The target was the ribosomal silencing factor RsfS from Spirochaetota: MILTGGIVKTEIHEQARGCAKALSDGKGLEISIIDLTELGSWTDFFVVAGATSITHMRGLLRNLEEHAHLQGIAALRRPQLQEDDEWCLVDYGDFVVHIMSQGARQFYDLESLWHEGQIERLAE

The starting design was a 67-residue minibinder: NKEELEKIMEELKKEILFLQKITQKYLRELRENGASDEAVREVRKEFSEIYDELIEALKRVRKEMNQ

The site on RsfS comprised strand residues (Phe46, Trp87, Leu89, His98), a helical patch (Phe107, Tyr108, Leu113, Trp114) and loops bearing Trp42, Arg77 and several aspartates. The binder met it with two helices, the first including positions 9 to 24 and the second positions 41 to 65. All structures and outcomes were computed, with no laboratory measurement behind them. Each step changed the binder in the current lead, the best design up to that point.

The first step combined Arg44Ser, Lys45Arg and Ile55Met. Arg44 had formed salt bridges with target Asp44 and Asp94, while Lys45 lay against target Leu76 and Ile55 against Trp87 and Leu89. The changes shifted predicted binding unfavorably. Met55 additionally reached target His98, but Arg45 only grazed Leu76 and Ser44 lost the bridges. That loss was a plausible cause, although binder Arg41 now paired with Asp94.

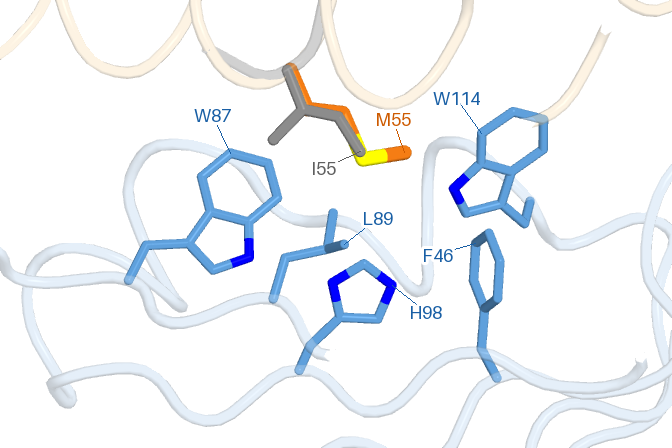
Ile55Met beside target Trp87, Leu89 and His98, with the old side chain gray, the new one orange and target residues blue. In every panel, a dashed line is a polar contact in that particular model; the text counts only contacts that most of the models share.

Next came Ser48Tyr, Arg62Tyr and Lys63His. Ser48 had hydrogen-bonded to target Arg77, and the basic residues had paired with target Asp84, Asp85 and Glu86. The changes were expected to weaken the complex greatly. No reliable pose emerged; crowding at position 48 and lost charge pairing were both possible reasons.

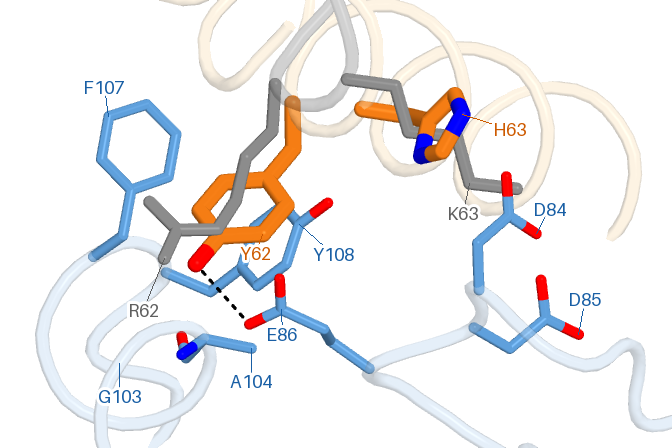
Arg62Tyr and Lys63His near target Asp84, Asp85, Glu86 and Phe107.

Glu49Gln replaced a residue that only brushed target Arg77. It left the modelled hold about as it was and was not kept. Gln49 hydrogen-bonded to Arg77, perhaps merely trading a weak charge attraction for a comparable polar contact.

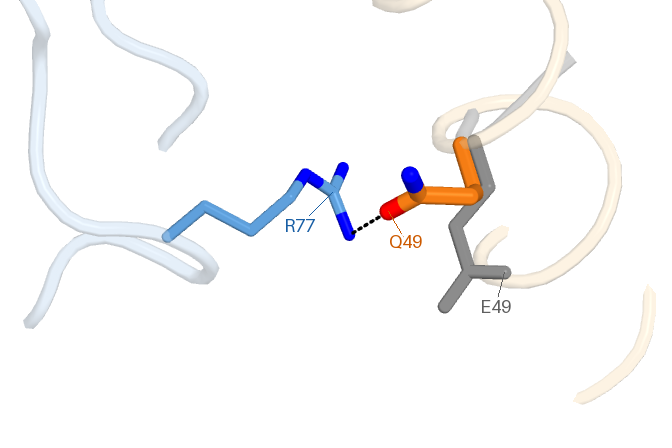
Glu49Gln beside target Arg77.

Leu17Thr, Ser48Thr and Lys63Arg altered residues touching target Leu113, Trp42 and the Asp84–Asp85 pair, respectively. Against the current lead, this variant lost on predicted affinity. Thr48 and Arg63 preserved the earlier contacts, whereas Thr17 scarcely reached Leu113, making lost hydrophobic packing the most visible explanation.

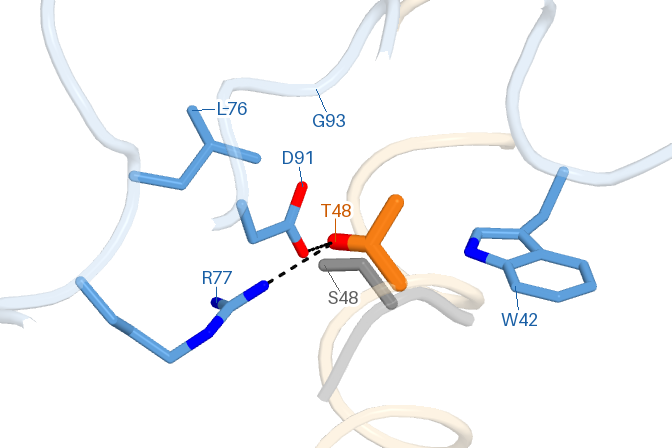
Ser48Thr among target Trp42, Arg77 and Asp91.

Leu58Met changed a residue lying against target Trp87 and Tyr108. With it, the design became a stronger predicted binder and took over as the current lead. Met58 stayed on Tyr108 but left Trp87, and binder Gln20 gained a hydrogen bond to target Ser41. The flexible methionine may have let the helices settle better, although the contacts did not establish this.

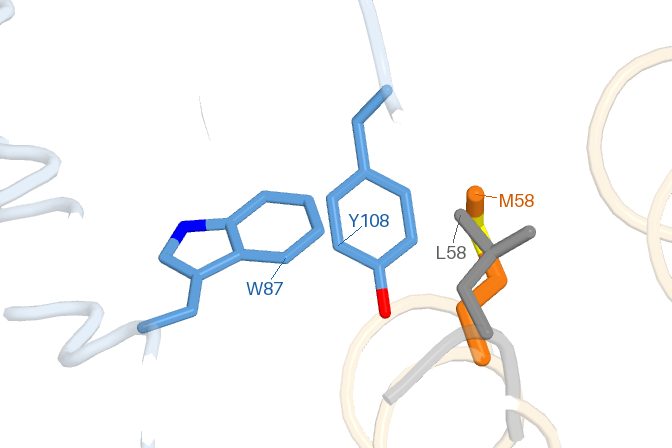
Leu58Met beside target Trp87 and Tyr108.

Phe18Glu, Gln20Phe and Gln24Ile followed in the first helix. Phe18 had no stable target contact, but both glutamines hydrogen-bonded to the backbone of target Leu39, and Gln20 also to Ser41. Computed binding shifted very unfavorably, and the binder could not be placed with confidence. Neither hydrophobic replacement could supply those side-chain hydrogen bonds, which may have contributed.

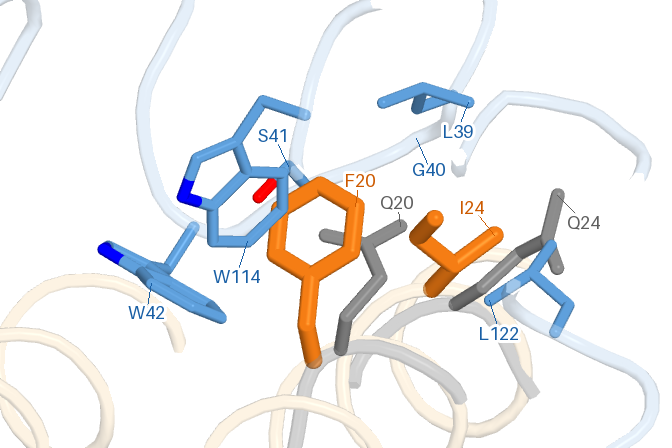
Gln20Phe and Gln24Ile, overlaid on the earlier pose, near target Leu39, Ser41 and Trp42.

Lys21Leu was then paired with Arg44Leu. Lys21 made no lasting contact, whereas Arg44 bound the backbone of target Ser41 and Trp42 as well as Asp44 and Asp94. A much weaker complex was predicted, with no dependable pose. Leucine probably suited this acidic loop poorly, having neither charge nor side-chain hydrogen-bond donors.

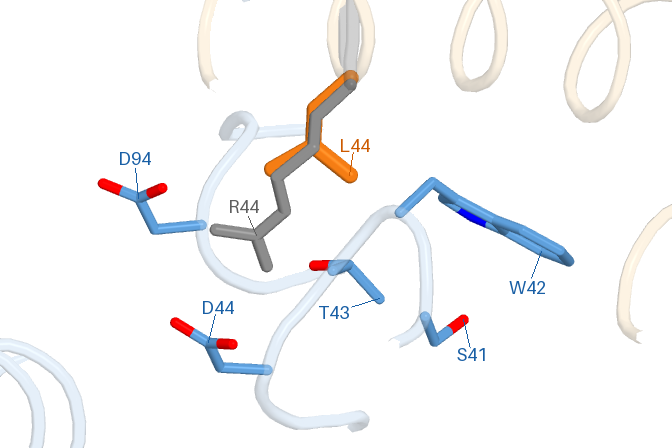
Arg44Leu, overlaid on the earlier pose, near target Trp42, Asp44 and Asp94.

Arg44Leu was also tried with Lys59Gln, which replaced a lysine resting on target Trp87 and hydrogen-bonding to its backbone. The predicted hold was far looser, and the pose was again unresolved. The same result with different companion changes pointed to the loss of Arg44, though it was never changed alone.

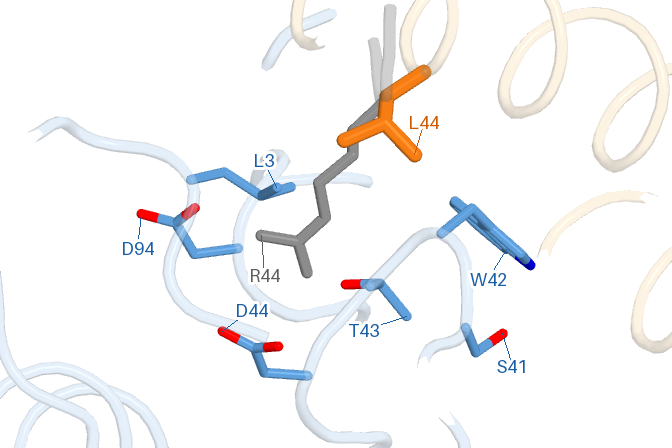
Arg44Leu near target Ser41, Trp42, Asp44 and Asp94.

Another step joined Lys14Phe, Leu17Phe and Lys59Arg. Lys14 had no steady partner, Leu17 touched target Leu113, and Lys59 lay on target Trp87. The variant lost heavily on predicted affinity. Arg59 added a salt bridge to target Asp85, but Phe17 made only glancing contact and binder Arg44 lost target Asp94. Poorer fit at these two places may have outweighed the new bridge.

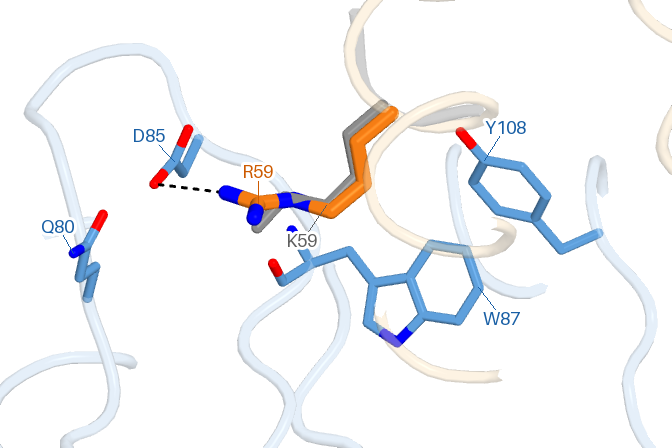
Lys59Arg near target Asp85, Trp87 and Tyr108.

Lys21Glu and Glu49Ala involved peripheral residues, the former without a steady contact and the latter grazing target Arg77. Together they gave a stronger predicted binder, which became the current lead. Neither new residue engaged the target appreciably, although binder Arg44 gained a hydrogen bond to the backbone of target Thr43. The contacts did not clearly explain the gain; alanine's preference for helices may have helped.

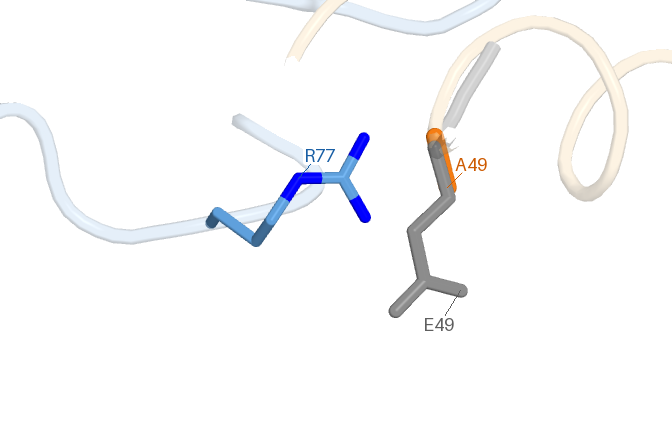
Glu49Ala beside target Arg77.

Thr23Lys and Arg62Glu replaced a threonine against target Ser41 and Trp42 and an arginine paired with target Glu86. Modelled binding moved sharply in the unfavorable direction. Lys23 bridged to target Asp44, but Glu62 faced the like charge of Glu86, the pose shifted, and binder Gln20 lost its hydrogen bonds. Repulsion and a longer side chain at position 23 could each have displaced the binder.

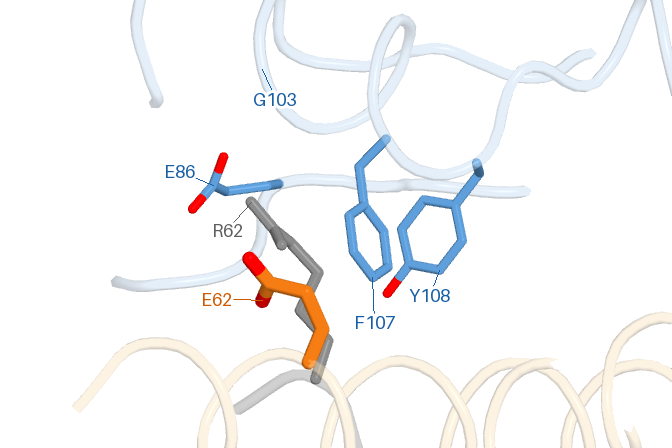
Arg62Glu near target Glu86, Phe107 and Tyr108.

Gln24Ile, Asp52Ala and Arg62Gly removed side chains bonded to target Leu39, Arg77 and Glu86, respectively. The complex was expected to remain about as strong, and the changes were not retained. Ile24 packed against target Leu39 and Ser41, while Ala52 and Gly62 made little contact. The lost salt bridges may have been worth little, or been offset by the new packing and by removing Asp52 from beside the like-charged target Asp91.

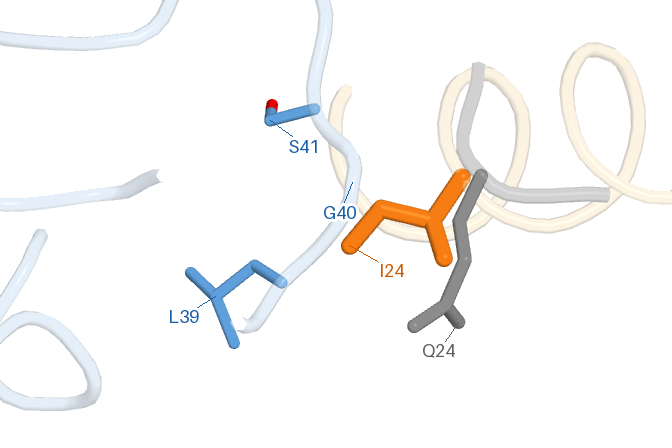
Gln24Ile beside target Leu39, Gly40 and Ser41.

Ser48Gly, Tyr51Phe and Arg62Gly were made together. Ser48 then hydrogen-bonded to target Asp91, Tyr51 to target His98, and Arg62 still paired with target Glu86. The predicted hold was tighter, and this variant became the current lead. Both glycines made minimal contact, and Phe51 stayed against target Trp42, Phe46 and His98 without the hydrogen bond. Less bulk may have allowed a closer fit, but no single change could be credited.

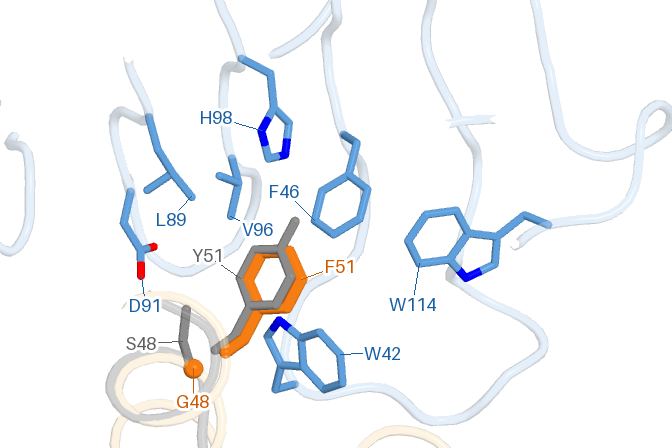
Tyr51Phe and Ser48Gly among target Trp42, Phe46, Asp91 and His98.

Leu17Asp, Arg41Lys and Gly62Ala came next. Leu17 lay on target Leu113, Arg41 had no steady partner, and Gly62 skimmed target Phe107 and Tyr108. The variant lost by a wide margin on computed affinity. None of the new residues made substantial contact, and binder Met65 left target Phe107. As with threonine and phenylalanine, aspartate at position 17 failed to reproduce leucine's packing, a likely contributor.

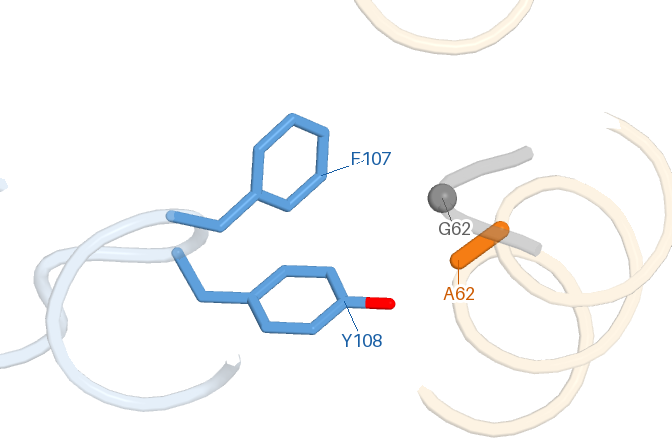
Gly62Ala beside target Phe107 and Tyr108.

Phe51His and Asp52Ala altered the ring set among target Trp42, Phe46 and His98 and the acid paired with target Arg77. The result was a weaker predicted binder. His51 hydrogen-bonded to Trp42 but lost Phe46 and His98, and Ala52 gave up the salt bridge. Since Asp52Ala had appeared in a neutral step, the smaller, more polar ring was the likelier cause.

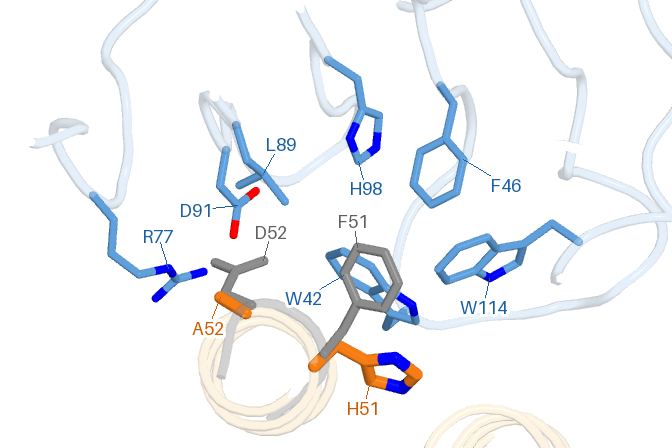
Phe51His and Asp52Ala near target Trp42, Phe46, Arg77 and His98.

Lys13Leu, Gln24Lys and Gly48Ala were then combined. Lys13 and Gln24 had hydrogen-bonded to the backbones of target Tyr108 and Leu39, and Gly48 lay lightly by target Trp42. The changes shifted predicted binding unfavorably. Ala48 packed against Trp42, but both hydrogen bonds disappeared, plausibly loosening the first helix.

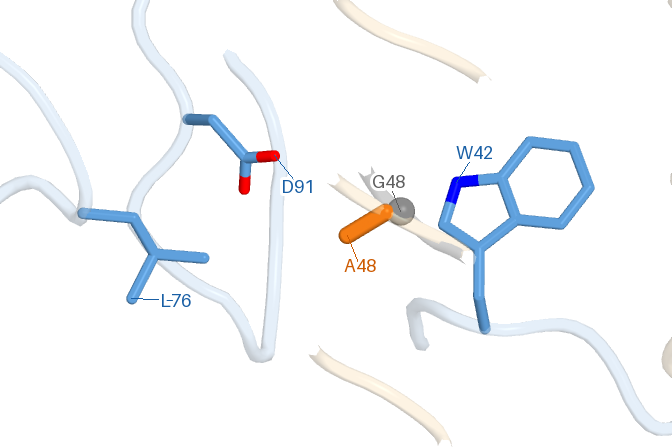
Gly48Ala near target Trp42, Leu76 and Asp91.

Met9Val, Gly48Ile and Ile55Asn affected residues facing target Phe107 and Tyr108, Trp42, and Trp87 and Leu89, respectively. The complex was expected to be much weaker, and no trustworthy pose was obtained. A branched side chain may have crowded position 48, while polar asparagine seemed ill suited to the hydrophobic strand surface.

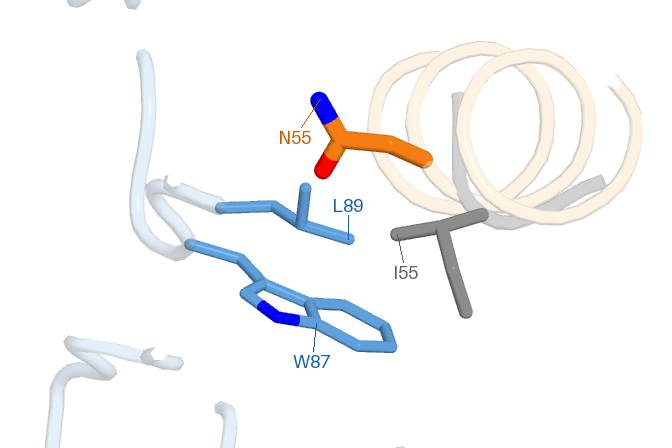
Ile55Asn, overlaid on the earlier pose, beside target Trp87 and Leu89.

Lys45Asn, Phe51Tyr and Ile55Val changed the residues on target Leu76, in the aromatic cluster around target Phe46, and on target Trp87 and Leu89. They left the modelled hold tighter and were adopted. Asn45 and Val55 kept the same partners, Tyr51 regained Leu89 and the hydrogen bond to target His98, and binder Lys59 bridged to target Asp85. Because both removing and restoring the tyrosine hydroxyl accompanied gains, its own value remained uncertain.

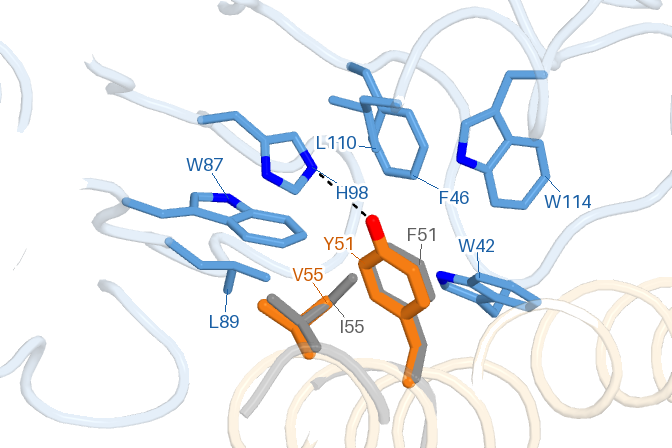
Phe51Tyr and Ile55Val among target Trp42, Phe46, Trp87, Leu89 and His98.

That variant was the best overall, with a confidently modelled interface and far better predicted binding than the starting design. It carried Lys21Glu, Lys45Asn, Ser48Gly, Glu49Ala, Ile55Val, Leu58Met and Arg62Gly, with tyrosine restored at position 51.

Its sequence was: NKEELEKIMEELKKEILFLQEITQKYLRELRENGASDEAVREVRNEFGAIYDELVEAMKRVGKEMNQ

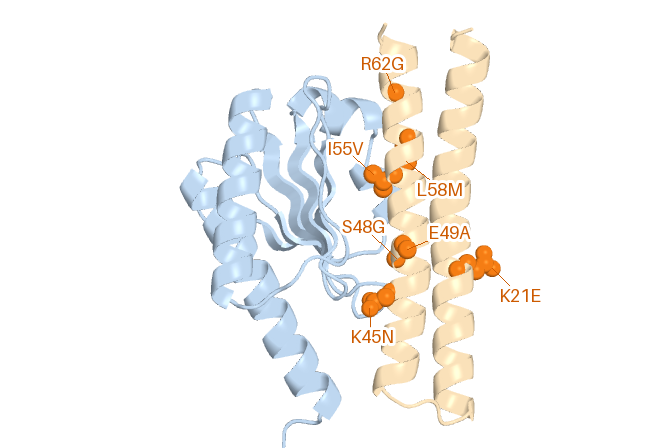
The final complex, with the target pale blue, the binder pale orange and side chains differing from the start shown as orange spheres.

Although most changes were tested in groups, the predictions favored a binder with a hydrophobic center and polar anchors around it. The center called for tyrosine or phenylalanine at position 51 against target Trp42, Phe46 and His98, a compact aliphatic residue at 55 on Trp87 and Leu89, and methionine at 58 on Tyr108. Leucine at 17 appeared best matched to target Leu113. The favored anchors were Arg44 at the target's acidic Asp44 and Asp94, Gln20 at its Leu39–Ser41 loop, and Lys59 and Lys63 near its Asp84 and Asp85. Glycine served at positions 48 and 62, where the starting polar contacts appeared dispensable. The models argued against an uncharged residue at 44, bulk at 48, polar replacements at 17, 51 or 55, and an acid at 62 facing target Glu86.